Side Chains Facing a Single Cache Domain: A Minibinder for a Rhodospirillaceae Protein

The surface covered here mixes greasy patches, including a tryptophan, a phenylalanine and several prolines, with strands and loops that carry many lysines and a few acidic residues. It belongs to the Single Cache domain-containing protein from Rhodospirillaceae, and the binder is a small protein of three helices. Every structure and every binding effect below is calculated, not measured, so whether any of these designs really binds is unknown.

Target sequence: MMPTLRTIATAAAVILFSSAPLLADDAQPTAHEVETFVTRMTAHVAAVGTDKAFADFSDQKGPWVKGELYGFCHTLEGISVAHGGNPALLGKNVLGFKDPDGVLINVLVVDKAKGDGKGWVEYKWPNPITKKVAPKRVYVEKVAEKFVCGSGYYVQ
Starting binder sequence: QEFEFSEEEKELAEEAKKFLKVKFKKFYEELGLEEDEEEEEEELKDFLEQFYYLRAQFPGTSKRDVFRLFKEYVDSYFETRRELLSQ

The two are predicted to dock like this:
């Protein structure tokens, strides 16, 4: 009796990947991936300085932009200094942007950085996979005393 | 500060304006409110800035699909306000 591809794939898939998101182009980063990504951003700033690091984060063709995973940084006053999604935001004040419920999303980010220094904030944003407004979590860290950097994922 | 759409993006910005005007009109009519042209102009500007900002957050998504996400943002915005005003 010969094993089929269906039989082999079923046995292999059940162990680790049966419940994991494995969709390449529409996969969302996990909470762990986002936290790790932001930790690497902070370490990168420490290693190469703010000017170089912020340019690297803003390079849409560089290693800091991968699918929907990107980083952002702004001053504690809300001036964008790095953005992997759109470098045209650089120099703009981002404190006025709201979620659909009126939450000032980057005020949440700044307040987390000024208060705890790092951690999660949550607000509602359109999910590019489900095409619906959903909870989005953003991990942020205060960087070099004057900046906050972060990245986000959708809860579902 | 000013948020300018590129030449490539101007058609989507015009579509967004048309979509928003329909949503403003429908919202005011449903609530029995009269439109205030000055407030509407300022809300329109604010929403176009939201659209500009929202486009930056989906680097792996086409501009057309981001516009669909913007429409979901706008629909959620008005739904929340309908709920608040009905309390």
């Amino acid at each position: 009796m010969m094993p089929t591809l269906r039989t082999i794939a079923t046995a292999a898939a059940v162990i680790l990947f049966s419940s994991a998101p494995l969709l390449a182009d529409d996969a969302q980063p996990t909470a762990h991936e986002v936290e790790t990504f932001v930790t690497r951003m902070t370490a990168h700033v420490a290693a190469v300085g703010t000017d170089k690091a912020f340019a690297d984060f803003s390079d849409q063709k560089g290693p800091w932009v991968k699918g929907e995973l990107y980083g952002f940084c702004h001053t504690l006053e809300g001036i964008s200094v790095a953005h992997g999604g759109n470098p045209a935001l650089l120099g703009k004040n981002v404190l006025g942007f709201k979620d659909p419920d009126g939450v000032l999303i980057n005020v949440l980010v700044v307040d987390k950085a000024k208060g705890d220094g790092k951690g999660w904030v949550e607000y509602k944003w359109p999910n590019p996979i489900t095409k619906k407004v959903a909870p989005k979590r953003v991990y942020v860290e205060k960087v070099a005393e004057k900046f906050v950097c972060g990245s986000g994922y959708y809860v579902q | 500060q000013e948020f300018e759409f590129s030449e490539e993006e101007k058609e989507l910005a015009e579509e967004a304006k048309k979509f928003l005007k329909v949503k403003f009109k429908k919202f005011y009519e449903e609530l029995g409110l009269e439109e205030d042209e000055e407030e509407e102009e300022e809300e329109l500007k604010d929403f176009l800035e939201q659209f500009y900002y929202l486009r930056a957050q989906f680097p792996g998504t086409s501009k057309r699909d981001v516009f669909r996400l913007f429409k979901e943002y706008v629909d959620s915005y008005f739904e929340t306000r309908r709920e608040l005003l009905s309390q």

In the starting design, the binder's Tyr53 packs on the target's Leu89, Val94, Phe97, Ile105 and Trp125, and hydrogen-bonds to Asn106. The binder's Tyr73 covers the target's Lys98, Asp99, Pro100, Trp125 and Pro126. The start is the first current lead. Each round is compared with the current lead, and its mutations are carried forward only if it replaces that lead.

1. Q: The binder's Thr61 lies in the loop between helices 2 and 3 and hydrogen-bonds to the target's Glu68. What does the mutation Thr61 to His do?
A: It is predicted to bind much more weakly, so the start remains the current lead. His61 keeps the hydrogen bond to Glu68 and also packs on the target's Pro128, so the contacts do not explain the loss. The bulk of the ring may be a poor fit here.

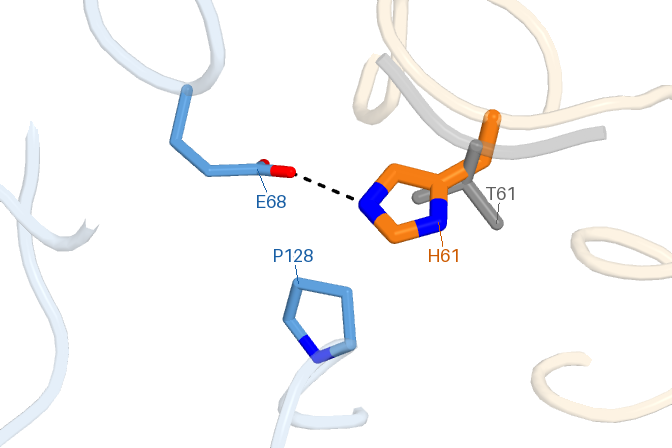
Thr61 to His, with the old side chain in gray, the new one in orange, and the target's Glu68 and Pro128 in blue. Throughout, dashed lines are the polar contacts of just the one model drawn; the text follows the consensus of the predictions, so the two can differ.

2. Q: In the same loop, the binder's Pro59 packs on the target's Val65, Tyr70 and Gly85. What follows from Pro59 to Gly?
A: The mutation is computed to be unfavorable, and the current lead stands. Gly59 only grazes the target's Asn86, probably because it has no side chain to cover the surface. The binder's Asp46 gains a salt bridge with the target's Lys98, but Phe3 loses its packing on the target's Lys92 and Phe97.

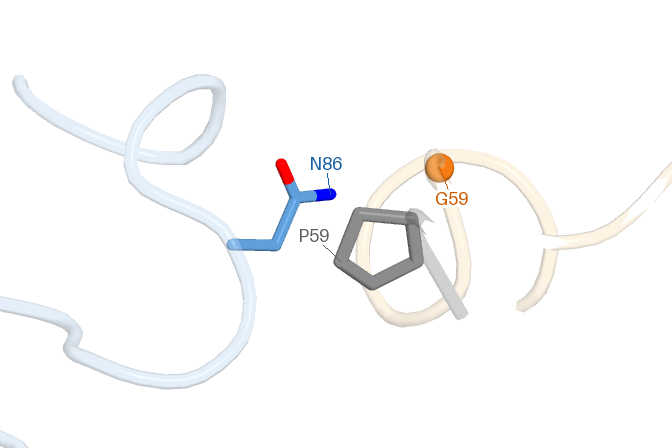
Pro59 to Gly near the target's Asn86, with the old binder laid onto the new pose.

3. Q: On helix 2, the binder's Ala56 packs on the target's Asn86 and Leu89. Does the larger, greasier side chain of Ala56 to Leu suit this spot?
A: By the score it is far inferior, and the current lead is kept. Leu56 packs on the target's Leu89 and Lys92, and its backbone hydrogen-bonds to Asn86, but the binder shifts and Phe3 again loses Lys92 and Phe97. The likely reason is size: there seems to be little room beyond alanine.

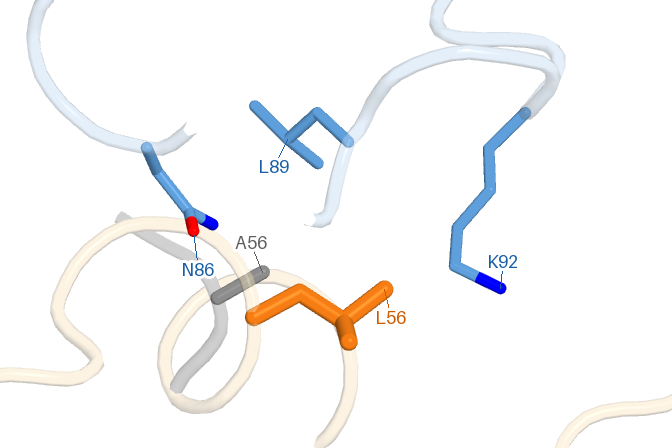
Ala56 to Leu beside the target's Asn86, Leu89 and Lys92, with the old binder laid onto the new pose.

4. Q: Three neighbors change together: Gln50 to Tyr, Gln57 to Lys and Phe58 to Lys. In the current lead, Gln50 packs on the target's Phe97 and its side chain hydrogen-bonds to the backbone of Lys98. Gln57 packs on Tyr70 and Trp125 and hydrogen-bonds to Trp125, while Phe58 packs on Glu68, Trp125 and Pro128. How does the trio fare?
A: It is predicted to be very harmful, and the current lead does not change. The model gives no reliable placement for the new side chains, so there are no new contacts to read. Two added positive charges may sit badly on a surface already rich in lysine, but the round cannot say which mutation matters most.

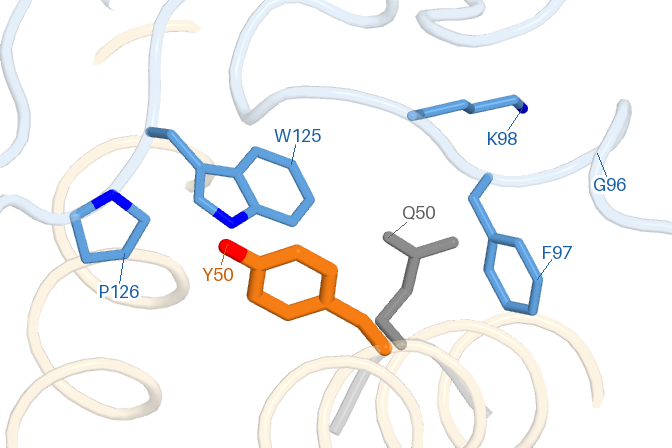
Gln50 to Tyr near the target's Gly96, Phe97, Lys98, Trp125 and Pro126, with the variant laid onto the earlier design's pose.

5. Q: Phe3 to Ile, Tyr52 to Asn and Tyr77 to Asn are made at once. The binder's Phe3, in the leading loop, packs on the target's Lys92 and Phe97, Tyr52 on helix 2 packs on Leu89, and Tyr77 on helix 3 packs on Pro100. What happens when all three aromatic rings go?
A: The combination is predicted to diminish binding, and the current lead holds. Ile3 and Asn52 make no lasting contact with the target. Asn77 still packs on Pro100, and its side chain hydrogen-bonds to that residue's backbone. Losing aromatic surface is a plausible cause, though the three effects are not separated.

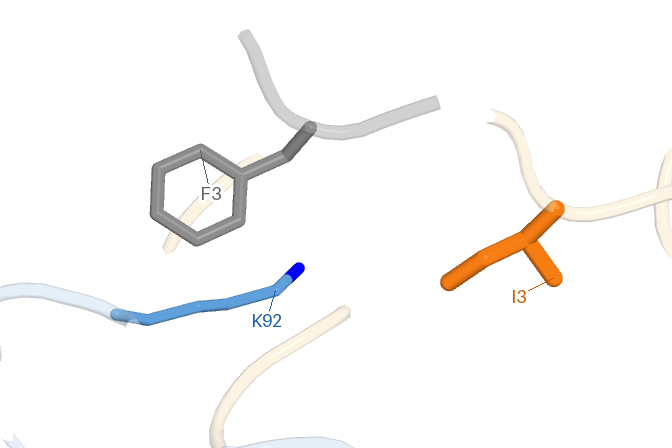
Phe3 to Ile near the target's Lys92, with the old binder laid onto the new pose.

6. Q: The binder's Glu49, on helix 2, only brushes the target's Phe97. Can it be cut back by Glu49 to Ala?
A: This too is predicted to bind more weakly, leaving the current lead in place. Ala49 brushes Phe97 just as lightly, and the differences lie elsewhere: Glu2 loses its backbone hydrogen bond to the target's Lys92, and Tyr53 loses Val94. Removing a negative charge near a lysine-bearing surface may contribute, but the local contacts do not show it.

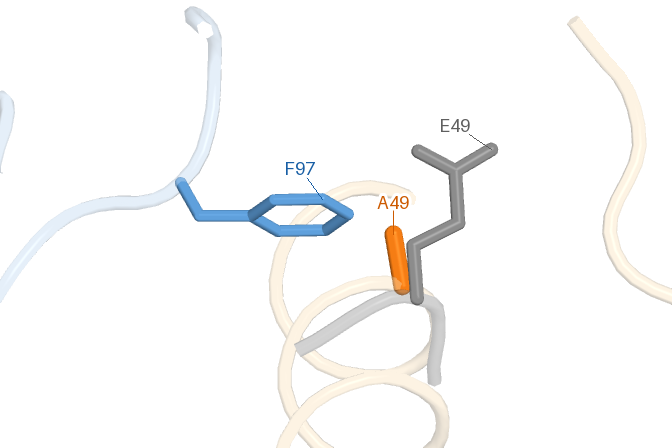
Glu49 to Ala near the target's Phe97.

7. Q: What do Pro59 to Tyr, Leu69 to Glu and Arg81 to His do together? The binder's Pro59 packs on the target's Val65, Tyr70 and Gly85. On helix 3, Leu69 packs on Pro126, Pro128 and Lys131, and the side chain of Arg81 hydrogen-bonds to the backbone of Pro100.
A: The set is computed to be highly unfavorable, and the current lead is unchanged. None of the three new side chains is placed with confidence. Putting a charged Glu69 where a greasy residue met two prolines is one likely problem, but no single mutation can be blamed.

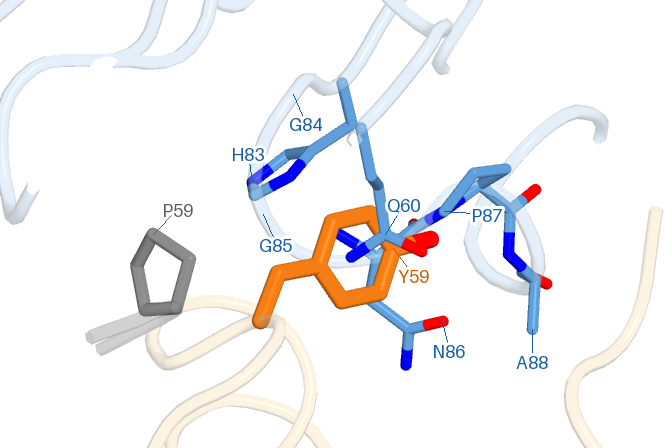
Pro59 to Tyr near the target's Gln60, His83, Gly84, Gly85, Asn86, Pro87 and Ala88, with the variant laid onto the earlier design's pose.

8. Q: The binder's Gln57, near the end of helix 2, packs on the target's Tyr70 and Trp125 and hydrogen-bonds to Trp125. Would another aromatic ring do well here, through Gln57 to Trp?
A: Far weaker binding is predicted, so the current lead stays. The model cannot settle where Trp57 goes, so its contacts are unknown. Tryptophan is much larger than glutamine, and crowding is a reasonable guess.

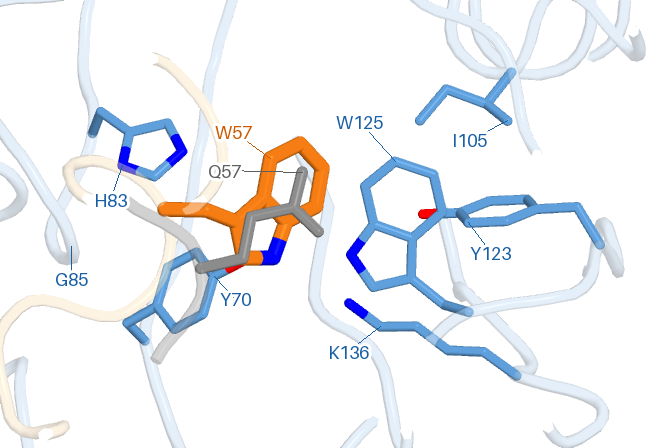
Gln57 to Trp near the target's Tyr70, His83, Gly85, Ile105, Tyr123, Trp125 and Lys136, with the variant laid onto the earlier design's pose.

9. Q: The binder's Glu72, on helix 3, forms a salt bridge with the target's Lys132. What does Glu72 to Thr change?
A: The mutation is far inferior by the score and is not carried forward. Thr72 has no dependable pose. It is uncharged, so it cannot replace the salt bridge to Lys132, which probably accounts for part of the loss.

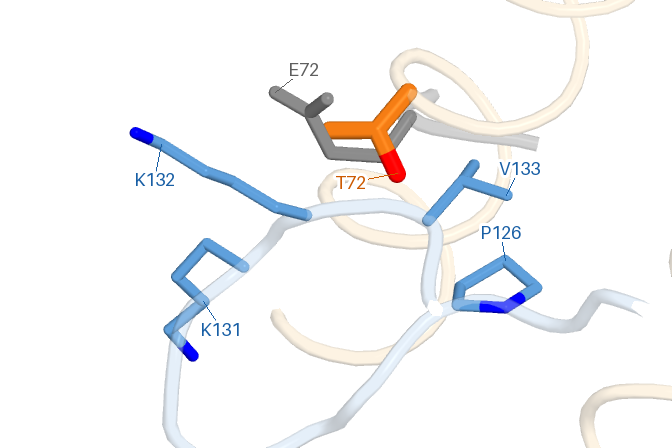
Glu72 to Thr near the target's Pro126, Lys131, Lys132 and Val133.

10. Q: Also on helix 3, the binder's Ser76 packs on the target's Pro100 and Val133. What is the effect of Ser76 to Val?
A: It is predicted to boost binding, and the design with Val76 becomes the current lead. Val76 touches the same two residues, and its greasier side chain likely suits them better than serine's hydroxyl. Nearby, Glu72 now packs on the target's Lys132 and its side chain hydrogen-bonds to the backbone of Val133, while Tyr77 loses Pro100.

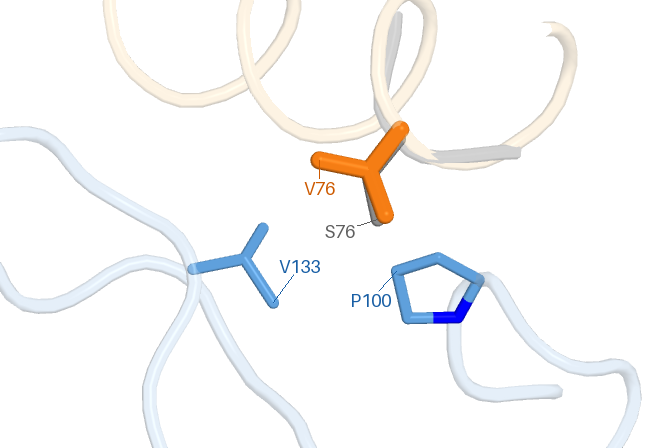
Ser76 to Val facing the target's Pro100 and Val133.

11. Q: Glu9 to Asp, Ala56 to Leu and Gln57 to Glu are now added to the current lead. The binder's Glu9, on helix 1, has no steady contact with the target. Ala56 packs on Asn86 and Leu89, and Gln57 hydrogen-bonds to Tyr70 and His83 and packs on Trp125. Does the set help?
A: Much weaker binding is predicted, and the lead with Val76 remains. Glu57 gains a salt bridge with the target's Lys136 and a hydrogen bond to Trp125, yet Phe3 loses Lys92 and Phe97. Leu56 is a likely contributor, since it is also strongly unfavorable alone in round 3, but the other two are not isolated.

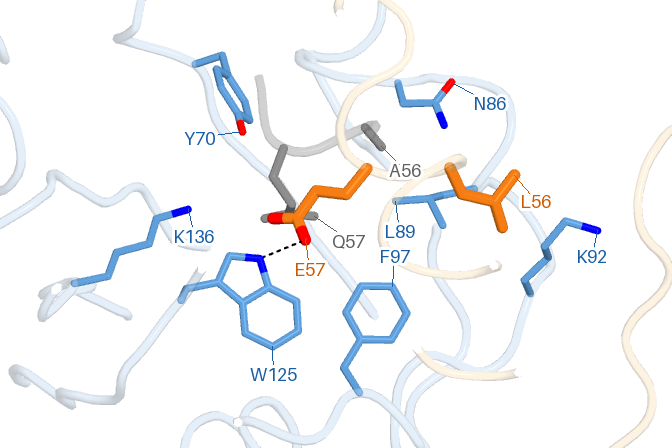
Gln57 to Glu and Ala56 to Leu near the target's Tyr70, Asn86, Leu89, Lys92, Phe97, Trp125 and Lys136.

12. Q: What comes of Glu9 to Asp, Leu69 to Met and Thr80 to Lys? The binder's Glu9 has no steady contact, Leu69 packs on the target's Pro126, Pro128 and Lys131, and Thr80 hydrogen-bonds to Asp101.
A: Together they are computed to be favorable, and all three join Val76 in the new current lead. Asp9 still touches nothing steadily, and Met69 keeps all three of its predecessor's partners. Lys80 packs on Asp101, where opposite charges may help, but the gain belongs to the set.

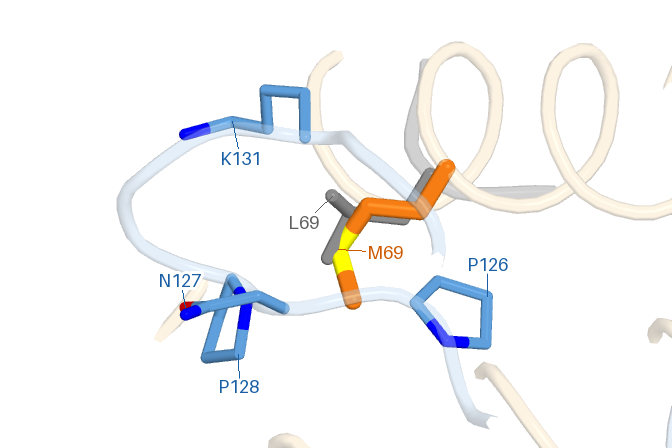
Leu69 to Met near the target's Pro126, Asn127, Pro128 and Lys131.

13. Q: Leu54 to Ile, Pro59 to Gly and Asp65 to Glu come next. The binder's Leu54 packs on the target's Trp125 and Pro126, Pro59 packs on Gly85, and Asp65 packs on Lys131 and forms a salt bridge with it. What is the balance?
A: The trio is predicted to be harmless, scoring about level with the current lead, which is retained. Ile54 keeps Trp125 but loses Pro126, and Gly59 only skims Gly85 and Asn86. Glu65 preserves the salt bridge, as expected of a side chain with the same charge.

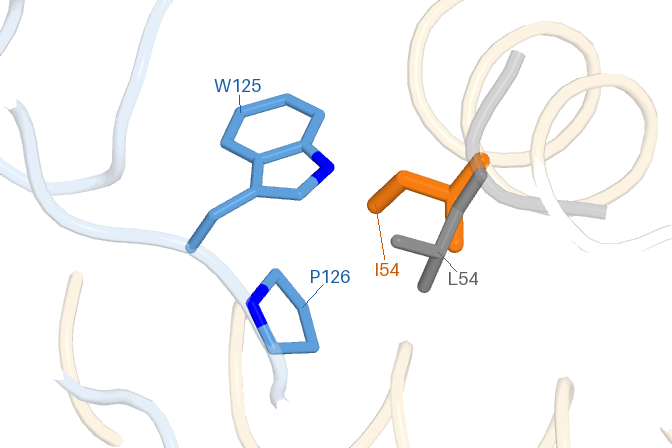
Leu54 to Ile near the target's Trp125 and Pro126.

14. Q: In the current lead, the binder's Glu72 packs on the target's Lys132 and Val133, and its side chain hydrogen-bonds to the backbone of Val133. What if it is trimmed by Glu72 to Ala?
A: The prediction is weaker binding, so the current lead stays. Ala72 makes only slight contact with Lys131, Lys132 and Val133. It has neither the charge nor the polar group of glutamate, which likely explains the loss.

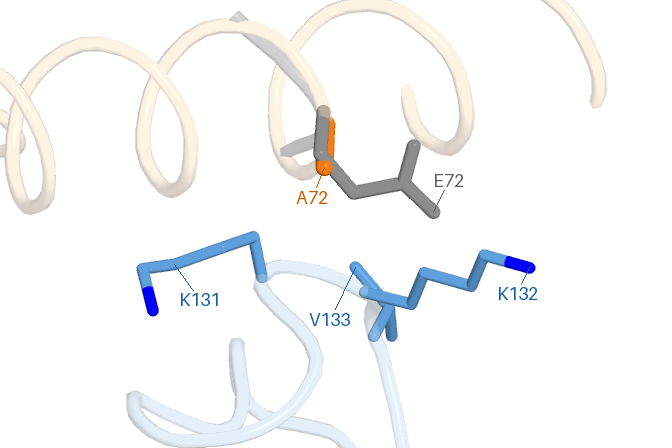
Glu72 to Ala near the target's Lys131, Lys132 and Val133.

15. Q: Can Gln57 to Glu, Pro59 to Gly and Glu72 to Ser be combined? The binder's Gln57 packs on the target's Trp125 and hydrogen-bonds to it, with a backbone hydrogen bond to Tyr70. Pro59 packs on Gly85, and Glu72 contacts Lys132 and Val133 as before.
A: The result is roughly even by the score, and the current lead is not replaced. Glu57 keeps the hydrogen bond to Trp125 and packs on Phe97. Ser72 still packs on Lys132, and its side chain hydrogen-bonds to the backbone of Val133, so a small polar group may preserve part of glutamate's role. Gains and losses could be offsetting each other within the set.

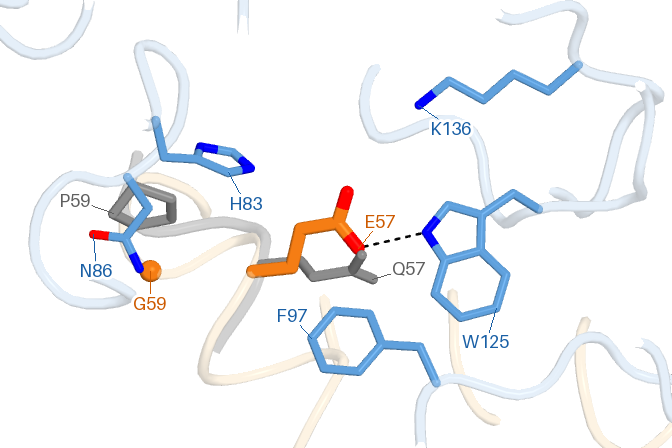
Gln57 to Glu and Pro59 to Gly near the target's His83, Asn86, Phe97, Trp125 and Lys136, with the old binder laid onto the new pose.

16. Q: Glu42 to Lys joins Pro59 to Gly and Asp65 to Glu. The binder's Glu42, on helix 2, has no steady contact, while Pro59 packs on the target's Gly85 and Asp65 pairs with Lys131. How does this set compare?
A: It is predicted to be very harmful, and the current lead survives. Lys42 also lacks a steady contact, Glu65 keeps its salt bridge, and the binder shifts, losing the hydrogen bonds of Gln1 and Glu2 near the target's Asn93 and Lys92. Round 13 shares two of these mutations and comes out level, so the added positive charge is a suspect, though not an isolated one.

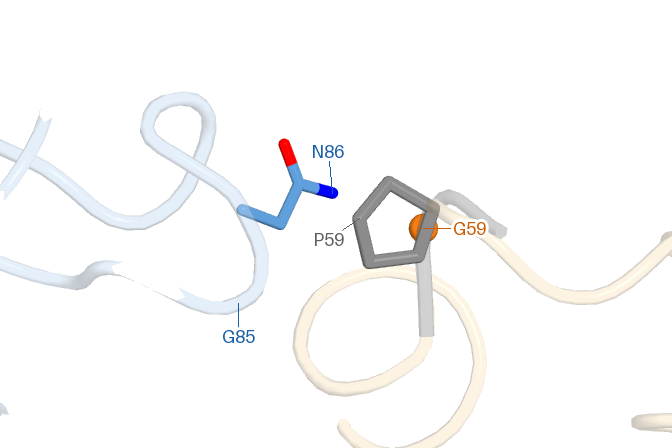
Pro59 to Gly near the target's Gly85 and Asn86, with the old binder laid onto the new pose.

The overall best is the design from round 12, carrying Glu9 to Asp, Leu69 to Met, Ser76 to Val and Thr80 to Lys. It is predicted to bind far more tightly than the start.

Final binder sequence: QEFEFSEEDKELAEEAKKFLKVKFKKFYEELGLEEDEEEEEEELKDFLEQFYYLRAQFPGTSKRDVFRMFKEYVDVYFEKRRELLSQ

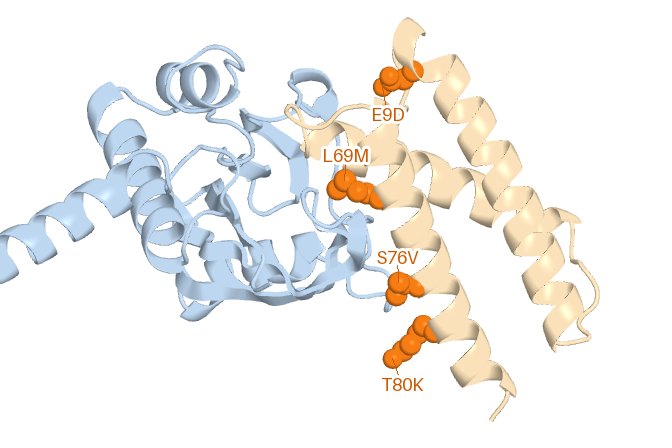
The whole final complex, with the target in pale blue, the binder in pale orange, and the side chains that differ from the start as orange spheres.

Q: What does this target want from a binder?
A: The predictions favor greasy side chains on helix 3 where the target shows Pro100, Val133, Pro126 and Pro128: valine at 76, and leucine or methionine at 69. Tyr53 and Tyr73 make broad contacts but are never varied, so their importance is inferred from the model alone. Near the target's lysines, acidic residues look best. Glu72 outscores alanine and threonine when each is tried alone, while serine is tolerated within one set. Asp65 pairs with Lys131, and lysine at 80 may suit Asp101.

Some positions seem to have little room to spare. Alanine at 56 is favored over leucine, threonine at 61 over histidine, and glutamine at 57 over tryptophan. Glutamate at 57 gives mixed results, always in company. Proline at 59 beats glycine when that change is made alone, though sets containing glycine range from level to much worse. The predictions advise against bulk at 56, 57 and 61, and against removing the charge at 72. More tentatively, they caution against adding positive charge on helix 2 and against stripping the aromatic rings at 3, 52 and 77 all at once.